Our target is a VapC family toxin from a type II toxin-antitoxin system in Planctomycetia.

Target sequence: MPRNRRFGLDTSVVLRLLTGEPEPQAERAAQFLVEALDSGDWLIVSDLVICEAYFALHTHYEVPKREAIDILAQMLTEGPVQAVDGSPVLNVLKASAKGSQKPGFVDRLIQAQYEALKAETVSFEKASRRLPRTQVL

Starting minibinder: MEESEEEREERRELKREAAKEAAKIFRKLRKSGEISPESVFIFFFLIYMAAKNPEAFLFFLSL

Backbone model:
């Protein structure tokens, strides 16, 4: 009988946790988190969810890009949720927090994912020329 | 000793109440400022406290 359940959090849950709004959903998300931590459950977020949360924080909640990156890195390092095993997303978040936003976090993550597959990245984004193993058309 | 079903339900309810209070504190922090890494860190710390010892957490808040 499994003792620990595995939960993938979608973007709606992550945003409730990171913004605290709307209040009823944020309270329900917090209750879920407390119960999961008490039960020893695994809470996982995919790279897609991280990217959607990044976009939503910046465009909808008007969080500056660097702060949105720091918030997501904080969630994955100090919070109760984990990135998918083997994902480069946390390392990319940390590097993006220190660096220029040209290329931005998502472009950096795309390149990192292809590099992990030993593939070169091909892009129309001129700023991506600065990334390793990247060909700009 | 064995814990009754009533005692287990009471602990679950304490955890729910503690989580609600943690969310309220976070919402107050957010209303006084923008969404920030510091406020998110504080929120996850409160969640950890609520999960580990909801009774002590709620007692502290009642002071």
């Amino acid at each position: 009988m499994p003792r620990n359940r595995r939960f993938g959090l979608d973007t709606s849950v992550v945003l409730r946790l990171l913004t605290g709004e709307p209040e009823p959903q944020a309270e329900r998300a917090a209750q879920f988190l407390v119960e999961a931590l008490d039960s020893g459950d695994w809470l996982i977020v995919s790279d897609l969810v991280i990217c959607e949360a990044y976009f939503a924080l910046h465009t909808h909640y008007e969080v500056p890009k660097r702060e949105a990156i720091d918030i997501l890195a904080q969630m994955l390092t100090e919070g109760p949720v984990q990135a998918v095993d083997g994902s480069p997303v946390l390392n990319v978040l940390k590097a993006s927090a220190k660096g220029s936003q040209k290329p931005g976090f998502v472009d950096r993550l795309i390149q990192a994912q292809y590099e992990a597959l030993k593939a070169e990245t091909v892009s129309f984004e001129k700023a991506s020329r600065r990334l390793p193993r990247t060909q700009v058309l | 000793m064995e814990e009754s079903e009533e005692e287990r339900e009471e602990r679950r309810e304490l955890k729910r109440e503690a989580a609600k209070e943690a969310a309220k504190i976070f919402r107050k922090l957010r209303k006084s400022g923008e969404i920030s890494p510091e406020s998110v860190f504080i929120f996850f710390f409160l969640i950890y406290m609520a999960a580990k010892n909801p009774e002590a957490f709620l007692f502290f808040l009642s002071l």

Every structure and outcome here comes from computational prediction, and none has been confirmed by experiment.

We begin with K20N/F44V. The binder's K20, in its first helix, lies against target E27, while F44, in its second, nestles among target L18, L33, M75, G79 and P80. This variant ranks far worse than the starting design, so we drop it. N20 keeps E27 and adds a hydrogen bond to target Q31, but V44 reaches only G79 and P80. Valine probably leaves a hydrophobic hollow underfilled, though we cannot separate the two substitutions.

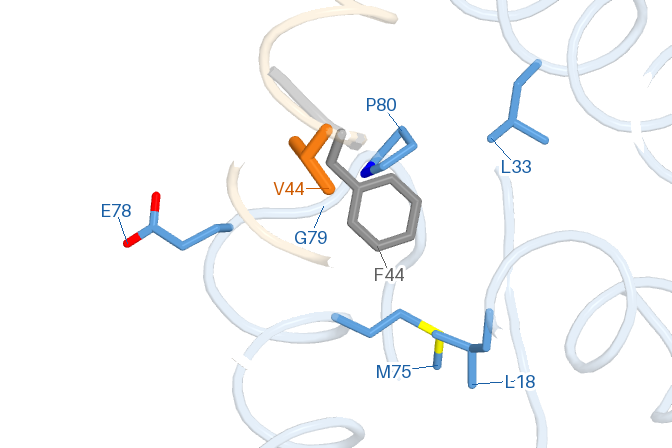
F44V is shown with the old side chain in gray, the new one in orange, and target L18, L33, M75, G79 and P80 in blue. Here and below, any dashes link polar atoms that lie close in one sampled model; the text counts only contacts that most of the models share.

Next comes E3L/I35L. Binder E3 has no lasting contact with the target, and I35, in the loop between the helices, touches target T19, Y61 and V63. The ranking hardly moves, and we keep the starting design. L3 makes no steady contact either, while L35 shifts onto target I71, perhaps trading one nonpolar resting place for another.

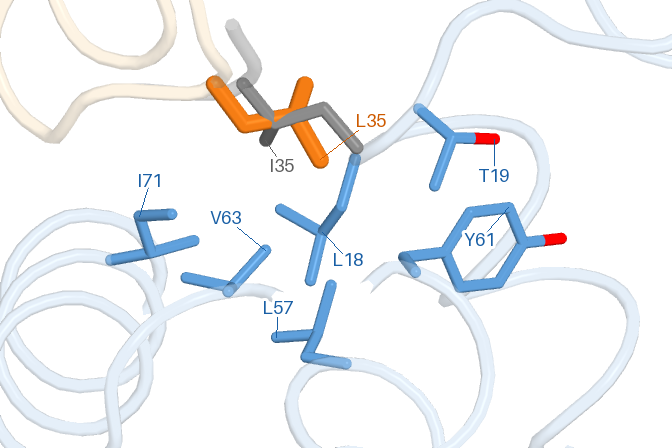
I35L is shown near target T19, Y61, V63 and I71.

With K24R/I35V we change that same loop residue, along with binder K24, which only grazes target E27. Predicted binding is weaker, and neither substitution stays. R24 still just brushes E27, and V35 touches target T19 and I71 but loses Y61 and V63. Valine may be too short to fill this site as isoleucine or leucine can.

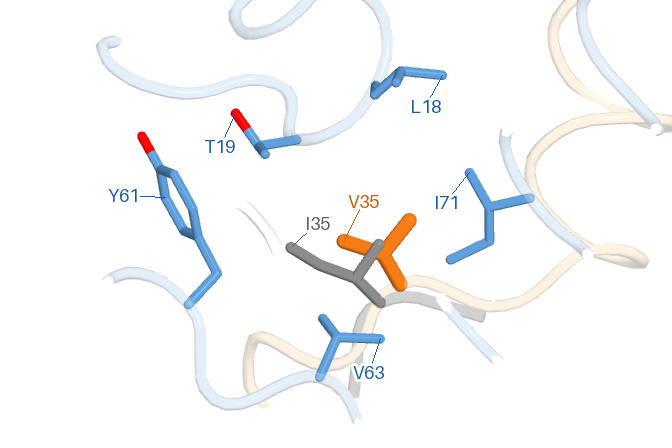
I35V appears among target T19, Y61, V63 and I71.

Now consider R16M/S36T. In the first helix, binder R16 skims target Q31 and E35, and in the loop, S36 skims target I71. The variant ranks better and becomes the best design so far. M16 settles against target Q31, V34 and E35, with a backbone hydrogen bond to Q31, while T36 makes only glancing contact. Elsewhere, binder R12 gains a salt bridge to target E35, and binder Y48 a hydrogen bond to the backbone of target G79. Methionine's flexible, uncharged chain may help seat the helix, but the credit belongs to the pair.

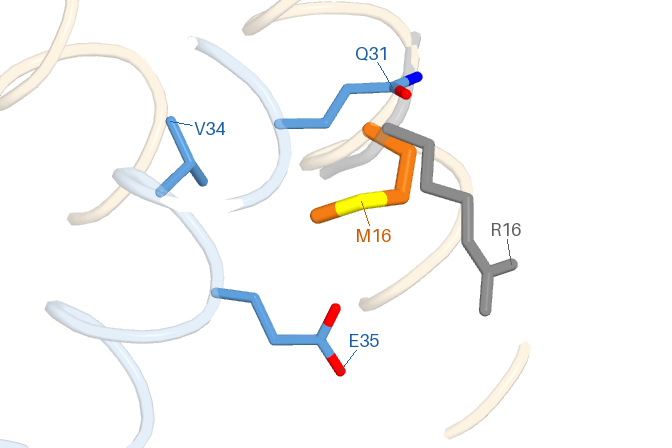
R16M is drawn beside target Q31, V34 and E35.

From there we try M16F/V40F, replacing that methionine on target Q31, V34 and E35, and a second-helix valine on target I71. The result ranks far worse and is discarded. The binder cannot be placed with confidence, so we have no new contacts to interpret. Either ring might be too bulky, but that is a guess.

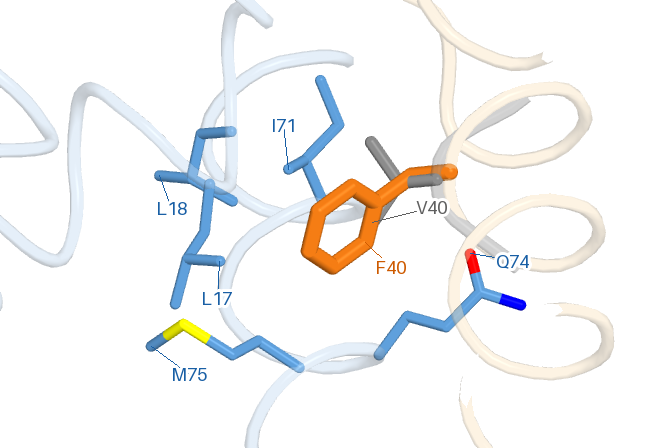
V40F is shown with target L17, L18, I71, Q74 and M75.

What about A19W/K24Y, both in the first helix? Binder A19 faces target A30, Q31 and V34, and K24 lightly touches target E27. Binding is predicted to be far weaker, so we leave both behind. Again no reliable binding geometry emerges. Where alanine's methyl group already reaches the target helix, there is probably little room for tryptophan, although Y24 may contribute.

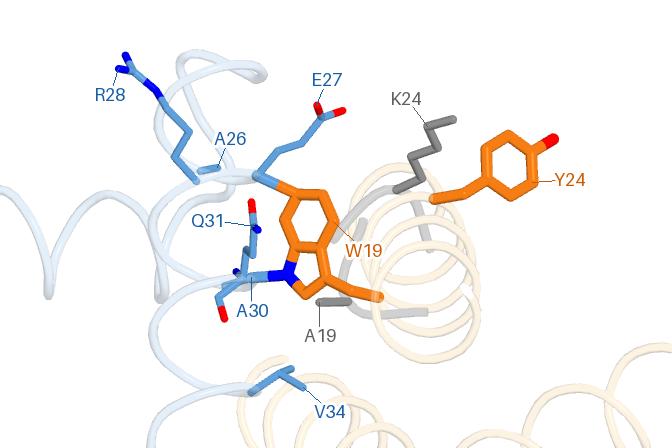
A19W/K24Y is shown with target E27, A30, Q31 and V34.

Take M16Y/F26Y. Binder M16 rests on target Q31, V34 and E35, and F26, farther along the first helix, covers target L18, T19 and G20. This ranks about level with the best design so far, which we retain. Y26 hydrogen-bonds to the backbone of L18 but loses T19, Y16 touches only Q31, and binder R12 loses its salt bridge. The gain and the losses may cancel, or each may matter little.

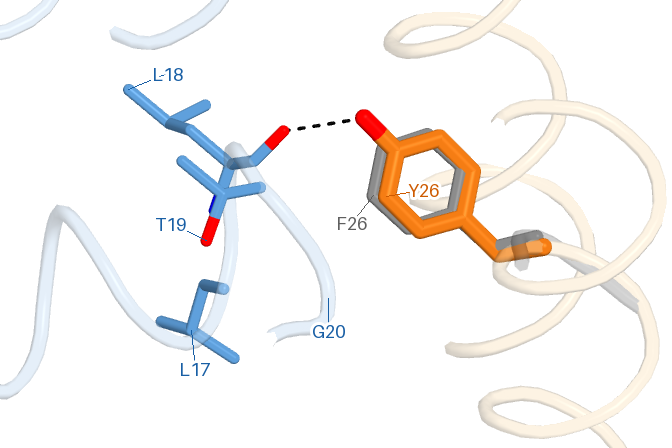
F26Y appears beside target L17, L18, T19 and G20.

We turn to K15M/P37A. Binder K15, in the first helix, touches target V34 and forms a salt bridge with target D38, while P37 begins the second helix against target D70 and I71. This variant is predicted to bind more tightly, and we carry both substitutions forward. M15 lies on V34 and D38 without the salt bridge, and A37 keeps proline's neighbours while adding a backbone hydrogen bond to target E67. Unlike proline, alanine has a backbone NH to donate, a plausible source of the gain, though M15 may share in it.

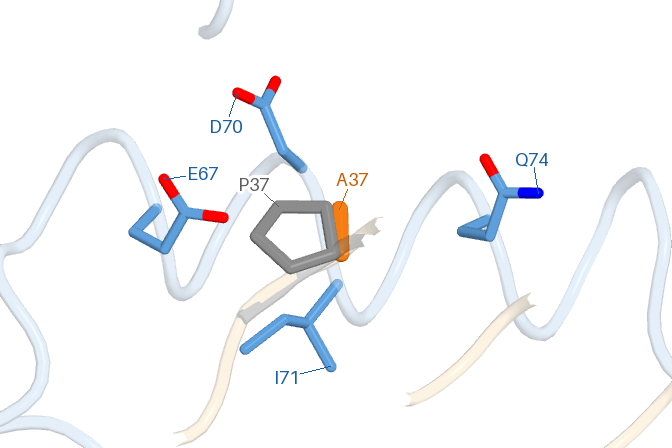
P37A is drawn with target E67, D70, I71 and Q74.

Both substitutions in F44I/A51M fall in the second helix. Binder F44 spans target L18, L33, M75, G79 and P80, and A51 meets target V34 and L37. The pair ranks worse and is set aside. M51 extends to target D38, but I44 now touches target Q74, E78 and G79, having left the leucines and methionine. Like valine, isoleucine branches near the backbone and seems to lack the ring's reach, though neither was tried alone.

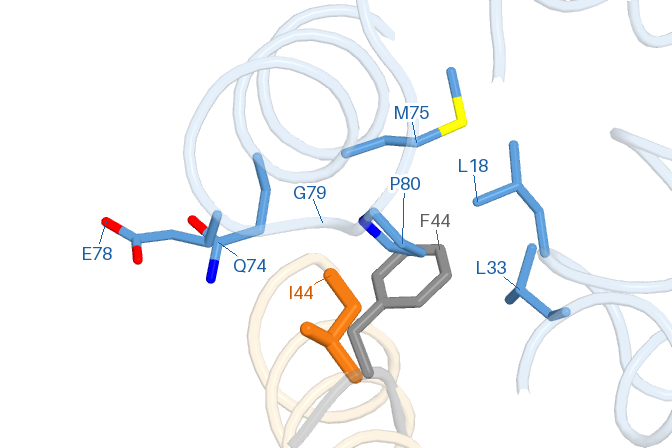
F44I is shown among target L18, L33, Q74, M75, E78 and G79.

In M16K/F41K, lysines replace binder M16, now resting on target Q31, and F41, which lies in the second helix against target Q74 and E78. Predicted binding is essentially unchanged, so we stay where we are. K16 still touches Q31, without the backbone hydrogen bond, and K41 keeps only Q74. These polar surroundings apparently accept a long, charged side chain as readily as a hydrophobic one.

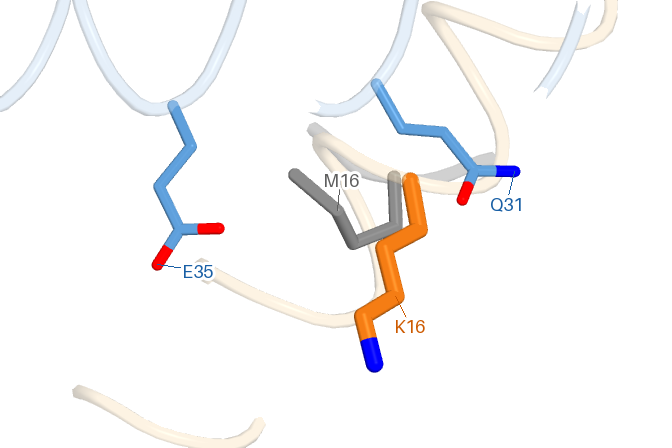
M16K is drawn beside target Q31 and E35.

Now F41Y/A51K alters that phenylalanine on target Q74 and E78, and the alanine on target V34 and L37. It ranks far worse, and we keep neither substitution. With no trustworthy arrangement of the complex, contacts cannot tell us why. Since position 41 tolerated lysine, I suspect the charge of binder K51 against a hydrophobic patch, but tyrosine is not ruled out.

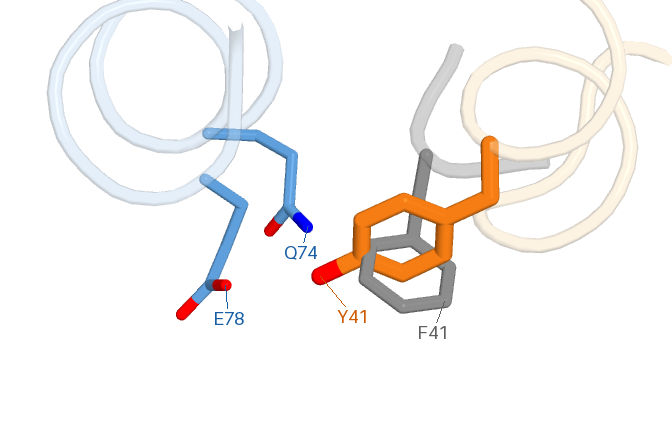
F41Y is shown near target Q74 and E78, with the variant overlaid on the earlier design's pose.

Our next variant is F26Y/A50E. Binder F26 sits on target L18, T19 and G20, and A50, in the second helix, just reaches target V34. The prediction is for weaker binding, so the best design so far stands. Y26 again hydrogen-bonds to the L18 backbone, and E50 presses on V34, while binder F44 loses target L18 and binder A51 loses V34. F26Y was tolerated in another pairing, which points tentatively to the cost of putting glutamate against a nonpolar side chain.

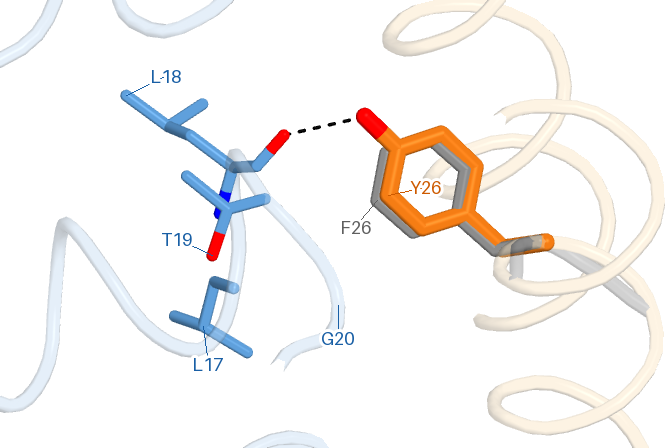
F26Y is shown with target L17, L18, T19 and G20.

Back in the first helix we have R12M/K20A. Binder R12 forms a salt bridge with target E35, and K20 leans on target E27. The variant ranks about the same and is not adopted. M12 only grazes target E35 and D38, while A20 still touches E27. Neither positive charge appears essential.

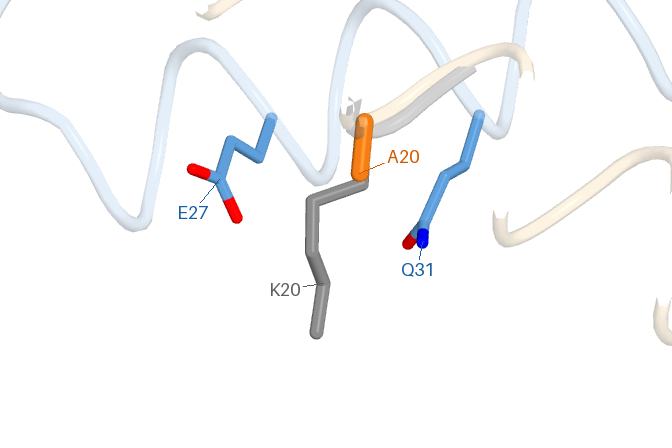
K20A appears next to target E27 and Q31.

Then there is R11E/T36V. Binder R11, in the first helix, makes a salt bridge with target D38, and the loop's T36 now contacts target E67. This one ranks worse, and we drop it. V36 keeps its contact, but E11 has no steady partner. Reversing the charge near an acidic residue is a likely cause, although losing threonine's hydroxyl could also matter.

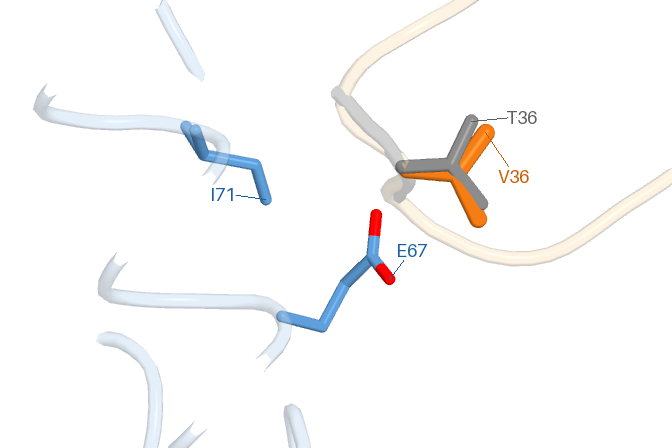
T36V is drawn with target E67 and I71.

A23V/Y48F changes a residue in each helix. Binder A23 touches target E27, while Y48 lies on target L37, G79 and P80 and hydrogen-bonds to the backbone of target E78 and G79. Tighter binding is predicted, making this the best design so far. V23 reaches target A26 as well as E27, and F48 preserves the ring's packing without the hydroxyl. New hydrogen bonds link binder R27 to the backbone of target G20, and the backbone of binder A37 to target Q74. Valine may fill a small gap, and the hydroxyl seems dispensable, but we cannot apportion the gain.

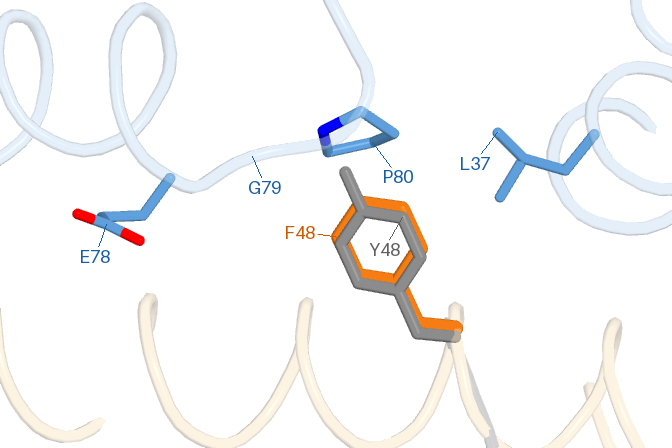
Y48F is shown beside target L37, E78, G79 and P80.

On that design we try I35L/F41K. Binder I35 touches target T19, Y61 and V63, and F41 touches target Q74 and E78. The ranking is much the same, and neither substitution is kept. L35 exchanges Y61 for target I71, and K41 holds only Q74. This fits the tolerance we saw for each in earlier pairings.

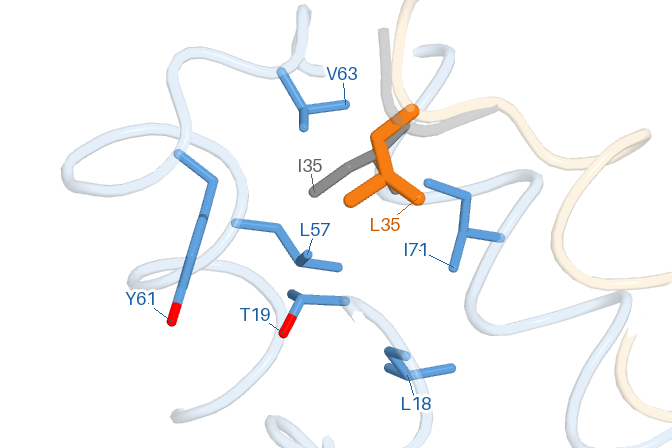
I35L is drawn among target T19, Y61, V63 and I71.

I35L/A50I pairs the same loop substitution with one at binder A50, which grazes target V34. Predicted binding holds about steady, so our design is unchanged. L35 again swaps target Y61 for I71, and I50 rests on V34 as binder A51 loses it. Compared with glutamate, this suggests that position 50 accepts bulk more easily than negative charge.

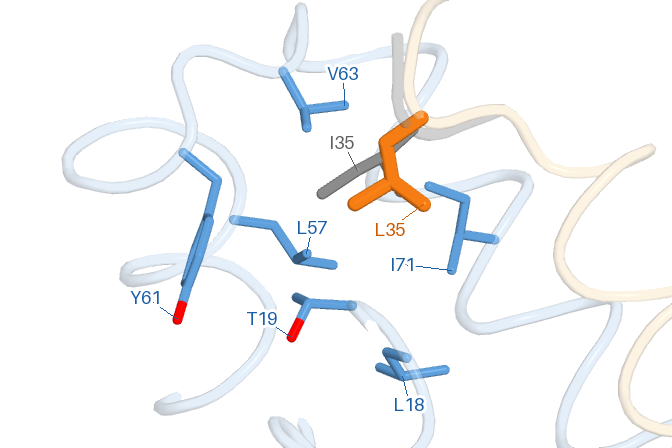
I35L appears with target L18, T19, L57, Y61, V63 and I71.

Consider V23Q/V40A. Binder V23 sits on target A26 and E27, and V40 on target I71. The variant is predicted to bind far more weakly, and both valines stay. Q23 keeps only A26, A40 scarcely reaches I71, and the binder's backbone hydrogen bonds to target Q31 and Q74 disappear. A longer, polar residue on one helix and a smaller one on the other may together unsettle the fit.

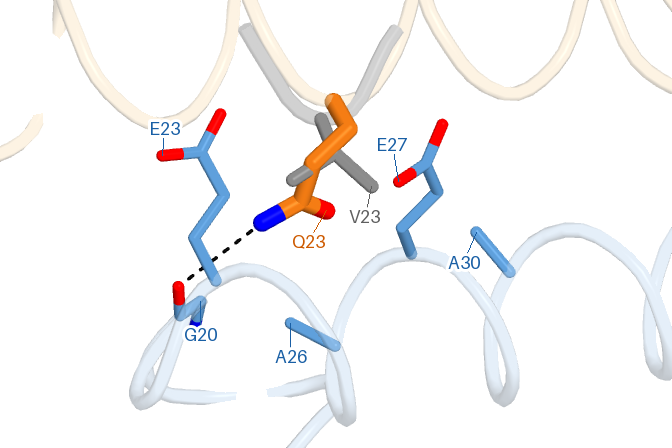
V23Q is shown near target G20, E23, A26, E27 and A30.

The best design overall therefore carries K15M/R16M/A23V/S36T/P37A/Y48F, and it ranks far better than the one we started with.

Final sequence: MEESEEEREERRELMMEAAKEAVKIFRKLRKSGEITAESVFIFFFLIFMAAKNPEAFLFFLSL

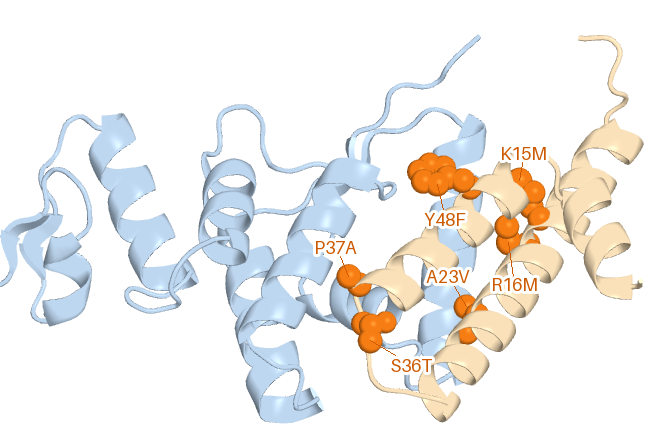
The whole final complex shows the target in pale blue and the binder in pale orange, with side chains that differ from the start as orange spheres.

So what does this target want from a binder? Bearing in mind that the substitutions came in pairs, the predictions favor a closely fitted hydrophobic face. Binder F44 reaches target L17, L18 and M75, supported by rings at binder positions 26 and 48 and by binder I47 on target A30, L33 and V34. Around these, they favor valine at binder positions 23 and 40, alanine at 19 and 51, and isoleucine or leucine at 35. Alanine at 37 offers backbone hydrogen bonding, and methionine suits 15 and 16, although 16 and 41 both tolerate lysine.

At the edges, the predictions favor positive charges facing acidic residues, with binder R11, R27 and R30 pairing with target D38, E23 and E21 respectively, while the charges at binder positions 12 and 20 look optional. They argue against shrinking binder residues 35, 40 or 44, putting large rings at 19 or 40, lengthening 51, or placing glutamate at 11 or 50. And an extra hydrogen bond does not ensure a better ranking, so look first at whether each side chain fits its space.